The target is a HEPN domain-containing protein from Thermodesulfobacteriota.

Target sequence: MVYYIRAKSYYRYALDLFKDFSKIKGNPSELQKKAKEIFNLGLKAVWALSYVFPPEKPPEFEELWRKTVESLDPDDVGKLEKIKNVIFFEKPEEEKIIENIRLFLEIIKKVLQPIL

Starting nanobody, numbered sequentially along the chain: EVQLVESGGGLVQPGGSLRLSCAASGFTDSAKLSSWVRQAPGKGLEWIGEIYSSGRTNYNPSLKSLVTISRDNSKNTLYLQMNSLRAEDTATYYCTAFNLQEEDDDYLTLYWGQGTTVTVSS

In silico complex, binder last:
């Protein structure tokens, strides 16, 4: 019950940050930094579904990743891996950052759909 | 350390209006997301709406015409304006805040108030 609200809060906050992307257009470094933040929030939204009581310390990225991948259908796992590479390891154009985060949020929404 | 305290509940006649307040204390910065949730007697939690740090709002579609959420950042206070109240709006109303526990940005915590009770009765 409460952890559904927490999962929704992570997702909703990620959406709000995404809506503000137009305010940082023209600054690719800051846009990519914000994209990484949104990505982590989305993983935390899925991770939050697993816990009635949140742990005292934040989870490591490996745990967030594992919990999210476990929740996806196989086609979306491949897409998520590509999105991660774009956001964290490439130097993409702004348009590619925006598109990949939009796709990411759609994938996360599919996982959260039953509680949205 | 962090506290959310709702106020403004009470008995109101059908068709009336009421404004609830939620005073926040103990936060080092503004909440990233604040919300109102209600629970009618014997029922589950119902999300009413939310307000983001940006000022953007979002509402439960079934309640959108009846409620308005606003915030006064200078007072760290969240408001819920309710109009045209009906008997089915009788509930305990809770505010929530979604904010960082520490400055490291990666661990947001959901805080709850104690609730304030609204009774709509003729």
């Amino acid at each position: 019950m409460v952890y559904y609200i927490r999962a929704k809060s992570y997702y909703r906050y990620a959406l709000d940050l995404f809506k503000d992307f137009s305010k940082i257009k023209g600054n690719p470094s800051e846009l990519q930094k914000k994209a990484k933040e949104i990505f982590n929030l989305g993983l935390k939204a899925v991770w939050a579904l697993s816990y009635v009581f949140p742990p005292e310390k934040p989870p490591e990225f490996e745990e967030l990743w594992r919990k999210t991948v476990e929740s996806l259908d196989p086609d979306d796992v491949g897409k998520l891996e590509k999105i991660k590479n774009v956001i964290f390891f490439e130097k993409p154009e702004e348009e590619k950052i925006i598109e990949n985060i939009r796709l990411f949020l759609e994938i996360i929404k599919k996982v959260l759909q039953p509680i949205l | 350390e962090v506290q959310l305290v709702e106020s403004g509940g009470g008995l109101v006649q059908p068709g009336g209006s009421l404004r609830l307040s939620c005073a926040a204390s103990g936060f080092t910065d503004s909440a990233k997301l604040s919300s109102w949730v209600r629970q009618a007697p014997g029922k589950g939690l119902e999300w009413i709406g939310e307000i983001y740090s940006s000022g953007r709002t979002n509402y439960n579609p079934s309640l959108k015409s009846l409620v308005t959420i606003s915030r006064d950042n200078s007072k760290n206070t969240l408001y819920l304006q309710m109009n045209s109240l009906r008997a089915e709006d009788t509930a305990t109303y809770y505010c929530t805040a979604f904010n960082l526990q520490e400055e490291d940005d990666d661990y947001l915590t959901l805080y709850w108030g104690q609730g304030t009770t609204v009774t709509v009765s003729s």

Every structure and binding outcome here is computed rather than measured.

How does the binder variant Tyr52→Asp + Arg56→Ser + Tyr107→Asp compare in predicted affinity with the starting design, the first template?

Result: It falls short and is not kept. In the template, binder Tyr52 rests against target Arg12 and Asp16, binder Arg56 forms salt bridges with target Asp16 and Asp20, and binder Tyr107 meets target Trp47 and Pro58. The variant cannot be placed reliably, and losing any of these side chains could be responsible.

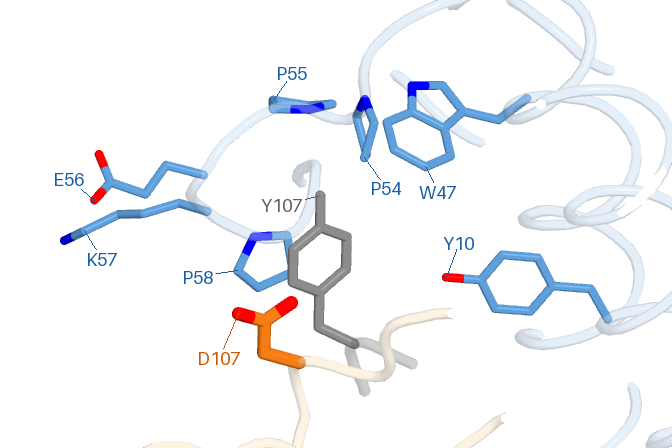
Tyr107→Asp, laid onto the template's pose near target Trp47, Pro55 and Pro58, with the old side chain gray, the new one orange and target residues blue. Each close-up shows one of several predicted models, with close polar atoms joined by dashes; the discussion ignores those that don't recur across predictions.

Is Tyr52→Phe + Asn99→Ala + Asp104→Arg predicted to improve on the template?

Result: Yes, a large improvement, and it becomes the template. Binder Phe52, in CDR2, keeps the contacts with target Arg12 and Asp16, so the hydroxyl appears dispensable. CDR3 positions 99 and 104 have no consistent target contact before or after. The contacts do not explain the gain, and no single substitution can be credited.

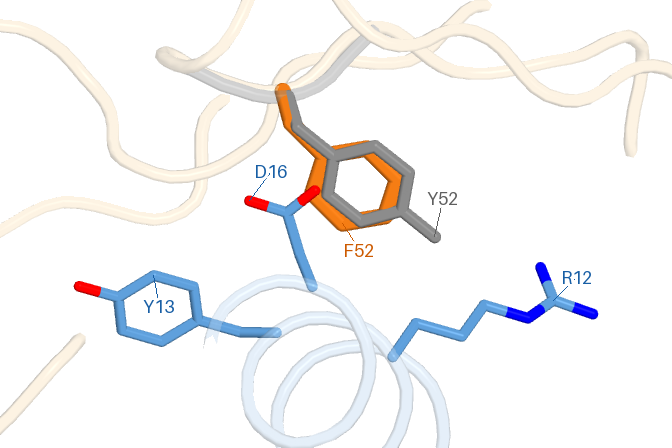
Tyr52→Phe beside target Arg12, Tyr13 and Asp16.

Would Phe52→His be expected to mature affinity?

Result: Yes, predicted affinity rises, and His52 is carried forward. It still lies against target Arg12 and Asp16, and a polar ring may suit that charged pair better. Elsewhere, the binder's Trp47 gains contact with target Lys8, while binder Tyr107 leaves the target's Trp47.

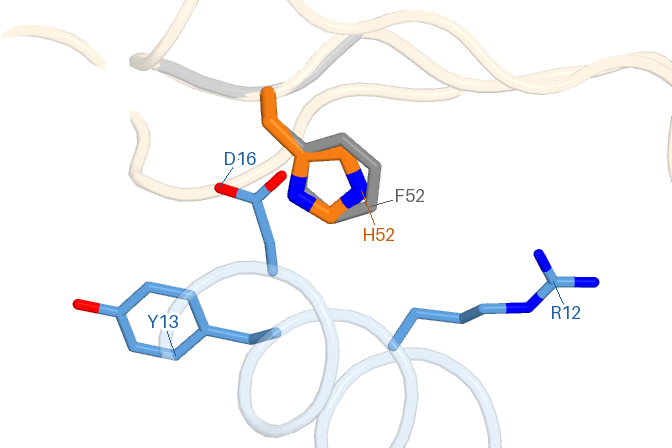
Phe52→His beside target Arg12, Tyr13 and Asp16.

How does Phe98→Val change modelled affinity?

Result: It probably lowers it sharply, and the template stays. Phe98, in CDR3, covers Ser9, Tyr10 and Tyr13 on a target helix, whereas valine only grazes Ser9. This short side chain seems unable to reach the tyrosines.

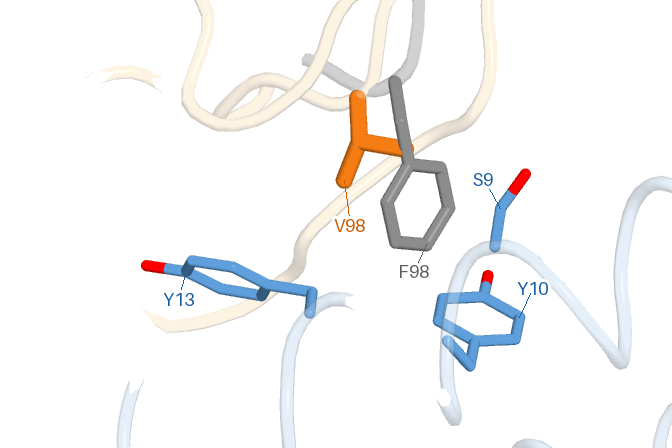
Phe98→Val facing target Ser9, Tyr10 and Tyr13.

Does Phe98→Leu retain, exceed or fall short of the template's predicted binding?

Result: It exceeds it and becomes the template. Leucine gives up target Ser9 but keeps Tyr10 and Tyr13, and binder Trp47 shifts from target Lys8 to Arg12. One carbon longer than valine, leucine apparently has enough reach to meet the tyrosines without needing a ring of its own.

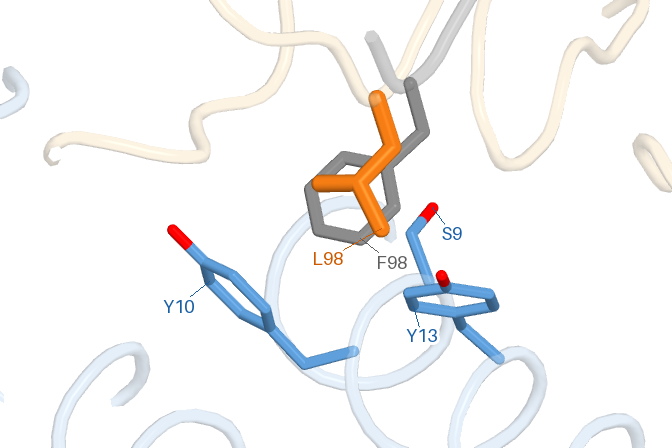
Phe98→Leu facing target Ser9, Tyr10 and Tyr13.

Is Lys32→Tyr predicted to make the binder stickier?

Result: No, likely far less sticky, so Lys32 stays. This CDR1 lysine lies against target Tyr13, and the variant has no dependable modelled position. A rigid ring may not fit where a flexible chain does.

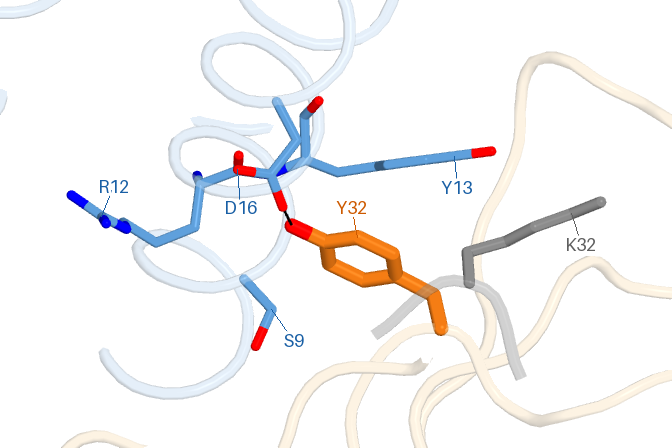
Lys32→Tyr near target Ser9, Arg12, Tyr13 and Asp16.

How does Leu33→Ile + Ser54→Pro + Tyr107→Trp compare with the template in computed affinity?

Result: It falls short and is dropped. Binder residue 33 moves from target Ser9 to Arg12 and Tyr13. Binder Trp107 spreads over target Trp47, Pro55, Pro58 and Pro59 but lacks tyrosine's hydrogen bond to the Pro55 backbone, and proline removes the bond from binder Ser54 to target Asp16. The lost bonds may outweigh the new packing, though the effects cannot be separated.

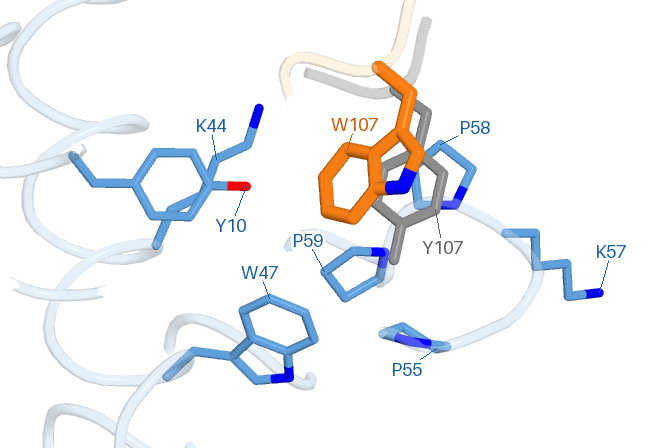
Tyr107→Trp among target Trp47, Pro55, Pro58 and Pro59.

Is Leu98→Val + Leu108→Val + Thr109→Ser a predicted improvement?

Result: No, a large step backward, and the template stands. Both binder leucines press against target Tyr10 and Tyr13, while binder Thr109 only brushes the target. No reliable complex emerges. Shortening both leucines plausibly strips packing from the tyrosines, in line with the earlier Val98 variant.

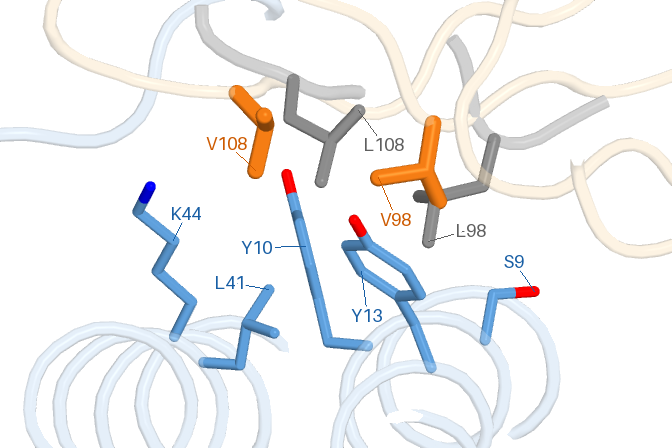
Leu98→Val + Leu108→Val near target Tyr10, Tyr13, Leu41 and Lys44.

Would Ser54→Ile count as affinity-maturing in the predictions?

Result: No, it greatly erodes predicted affinity, so Ser54 stays. The serine hydrogen-bonds to target Asp16, whereas isoleucine merely skims Asp16 and Asp20. Binder Leu108 also loses its packing against target Tyr10. A greasy group probably serves this acidic patch poorly.

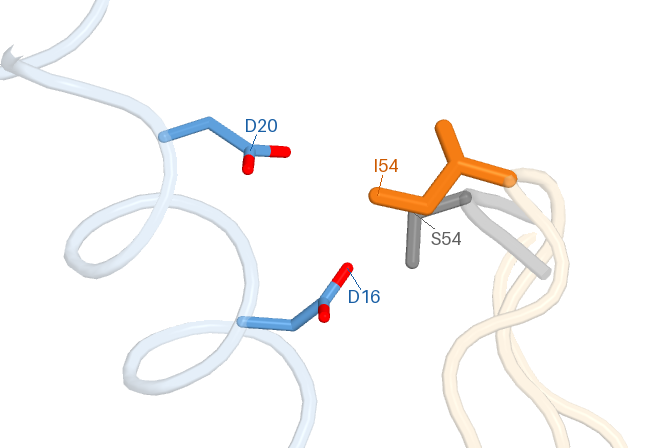
Ser54→Ile beside target Asp16 and Asp20.

How does Ser54→Leu + Asn58→Asp + Arg104→Gln change expected affinity?

Result: It probably lowers it, and nothing is kept. Binder Asp58 gains a salt bridge to target Arg12, but binder residue 54 loses its hydrogen bond to target Asp16, and binder Arg56 loses its bridge to target Asp20. Gln104 also gives up faint contact with the target's loop. Together, the losses seem to exceed the gain.

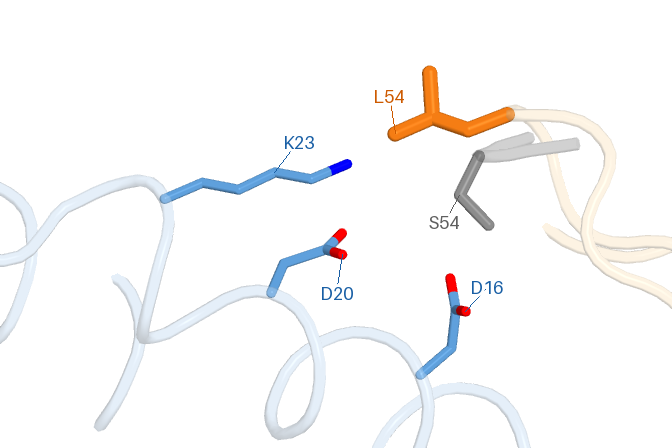
Ser54→Leu near target Asp16, Asp20 and Lys23.

Does Glu50→Arg retain, exceed or fall short of the template's modelled binding?

Result: It falls far short, and Glu50 stays. This CDR2 glutamate forms a salt bridge with target Arg12. The variant's placement is uncertain, but reversing the charge presumably turns attraction into repulsion.

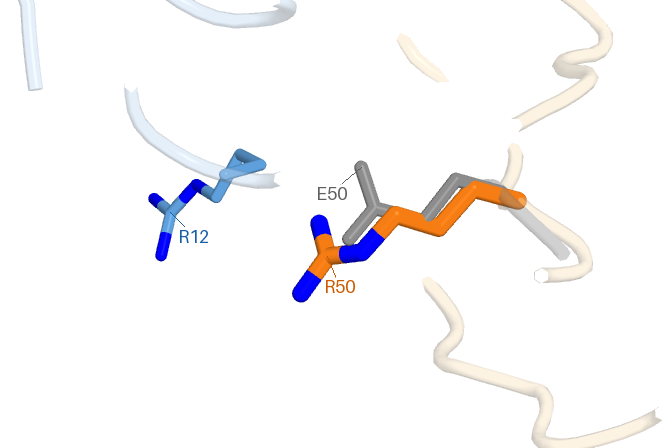
Glu50→Arg beside target Arg12.

Is Leu98→Trp expected to make the binder stickier?

Result: No, likely much less sticky, so Leu98 stays. Leucine fits against target Tyr10 and Tyr13, while tryptophan yields no trustworthy arrangement. Taken with valine and phenylalanine, this suggests a narrow size range that tryptophan exceeds.

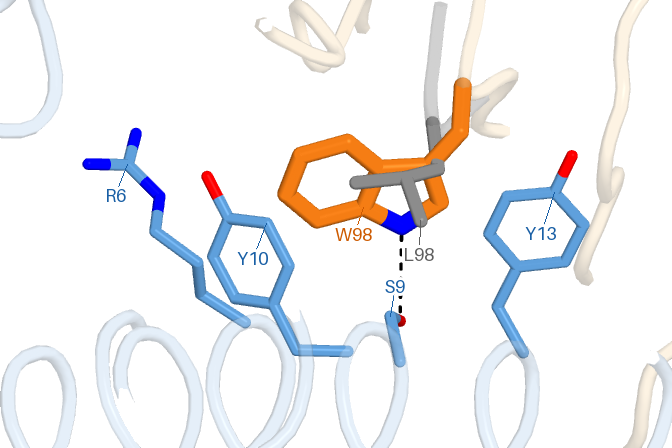
Leu98→Trp near target Arg6, Ser9, Tyr10 and Tyr13.

How does Lys32→Arg + Leu33→Asp + Arg104→Tyr compare with the template in predicted affinity?

Result: It falls far short and is set aside. In the template, binder Lys32 and Leu33 touch target Tyr13 and Ser9 respectively, and binder Arg104 brushes the target's loop. Burying a charge at position 33 could be costly, but with combined substitutions and no reliable structure, the cause remains open.

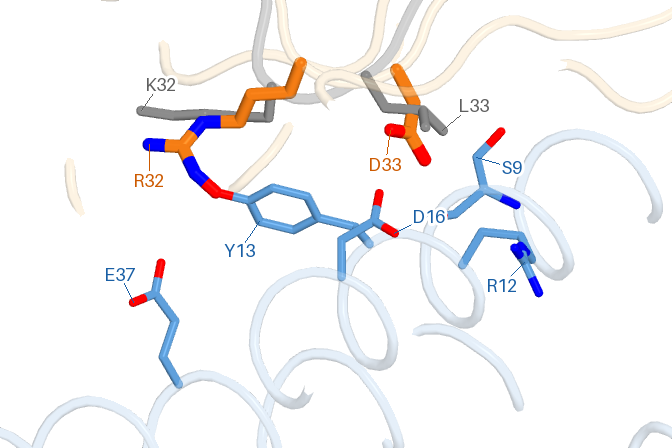
Lys32→Arg + Leu33→Asp near target Ser9, Arg12, Tyr13 and Asp16.

Is Arg56→Gln + Asn58→Tyr + Tyr107→Phe predicted to be an improvement?

Result: No, a step backward, leaving the template unchanged. Binder Gln56 lacks arginine's salt bridges to target Asp16 and Asp20. Binder Phe107 meets target Lys44, Trp47, Pro58 and Pro59 but has no hydroxyl for the Pro55 backbone. Binder Tyr58 leans on target Arg12 and hydrogen-bonds to target Lys19, apparently without making up the difference.

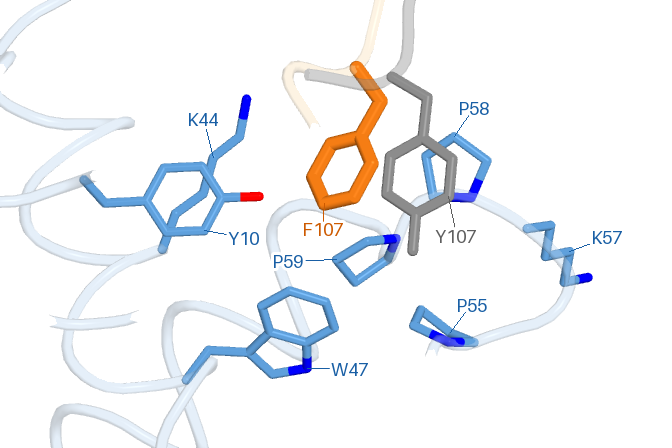
Tyr107→Phe among target Lys44, Trp47, Pro55, Pro58 and Pro59.

Would Leu108→Asp be expected to mature affinity?

Result: No, it severely erodes predicted affinity, and Leu108 stays. Aspartate makes new polar contacts, including a salt bridge to target Lys44, and still touches target Tyr10, but it abandons Tyr13. Those bonds probably cannot repay the lost hydrophobic packing and the cost of taking a carboxylate out of water.

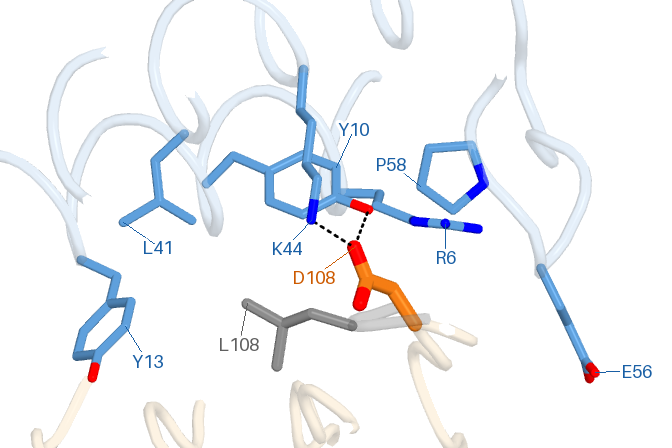
Leu108→Asp among target Arg6, Tyr10, Tyr13 and Lys44.

How does Lys32→Met change computed affinity?

Result: It probably leaves it unchanged, and the template keeps lysine. Methionine lies against target Tyr13 just as lysine does, suggesting that a slender, flexible chain matters more here than a positive charge.

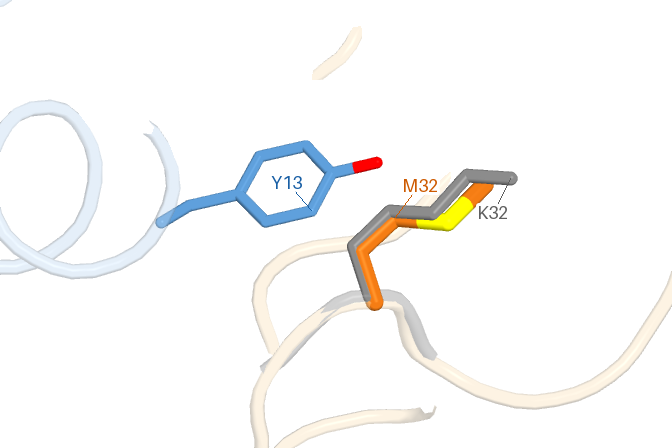
Lys32→Met beside target Tyr13.

Does Thr109→Val retain, exceed or fall short of the template's predicted binding?

Result: It roughly retains it and is not carried forward. Threonine lightly touches target Tyr10 and Pro54. Valine sits more firmly on Pro54, and binder Leu45 gains contact with target Met1, but these additions appear to count for little.

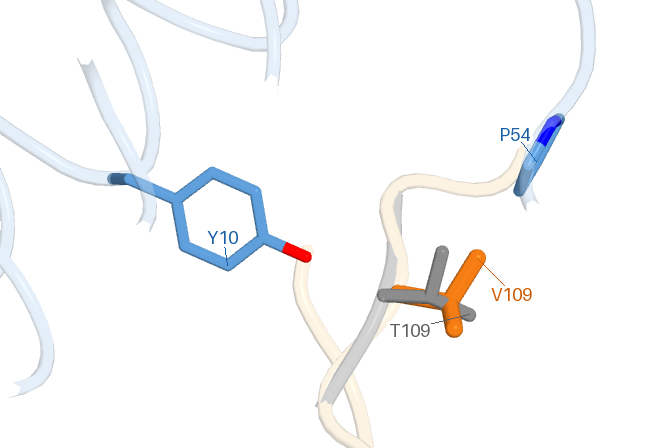
Thr109→Val near target Tyr10 and Pro54.

Is Leu98→Tyr + Asp106→Tyr + Thr109→Tyr predicted to make the binder stickier?

Result: No, likely far less sticky, and the template stands. Binder Leu98 fits against target Tyr10 and Tyr13, while binder Asp106 and Thr109 make only glancing contacts. The variant cannot be positioned with confidence. The added rings may crowd CDR3, though none can be blamed alone.

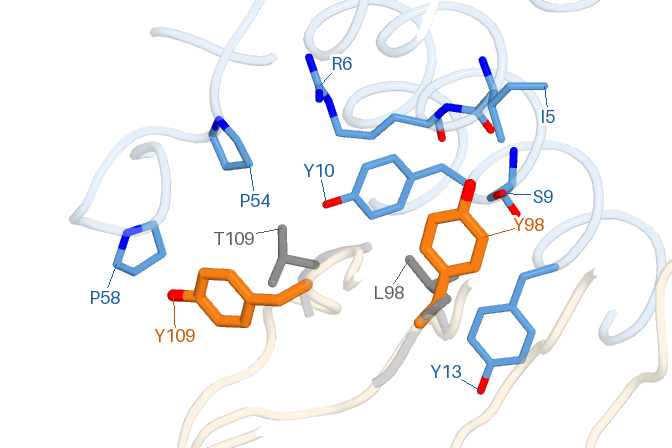
Leu98→Tyr + Thr109→Tyr, laid onto the template's pose near target Tyr10, Tyr13 and Pro54.

The best design overall carries Tyr52→His + Phe98→Leu + Asn99→Ala + Asp104→Arg. Its interface is modelled with confidence, and its predicted binding is far better than that of the start.

Final sequence: EVQLVESGGGLVQPGGSLRLSCAASGFTDSAKLSSWVRQAPGKGLEWIGEIHSSGRTNYNPSLKSLVTISRDNSKNTLYLQMNSLRAEDTATYYCTALALQEERDDYLTLYWGQGTTVTVSS

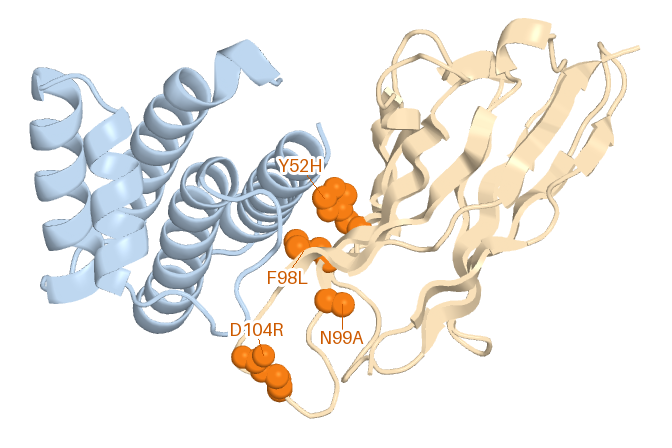
The whole final complex, with the target pale blue, the binder pale orange and side chains that differ from the start as orange spheres.

The predictions favor a binder that covers target Tyr10 and Tyr13 with medium-sized hydrophobic side chains, namely leucines at binder positions 98 and 108. A flexible lysine or methionine at binder position 32 adds to the cover on Tyr13. Binder Val37, Leu45, Leu110 and Trp112 meet the target patch formed by Val2, Ile5 and Arg6, although no variant tests them.

Along the charged part of the target helix, the predictions favor complementary polar partners: binder Glu50 for target Arg12, His52 against target Arg12 and Asp16, and Ser54 for a hydrogen bond to target Asp16. Combined substitutions suggest, less directly, keeping binder Arg56 for target Asp16 and Asp20, and binder Tyr107 for the backbone of target Pro55.

On the binder, they disfavor a positive charge at 50, hydrophobic replacements at 54, a tyrosine ring at 32, a carboxylate at 108, and side chains as short as valine or as bulky as tryptophan at 98.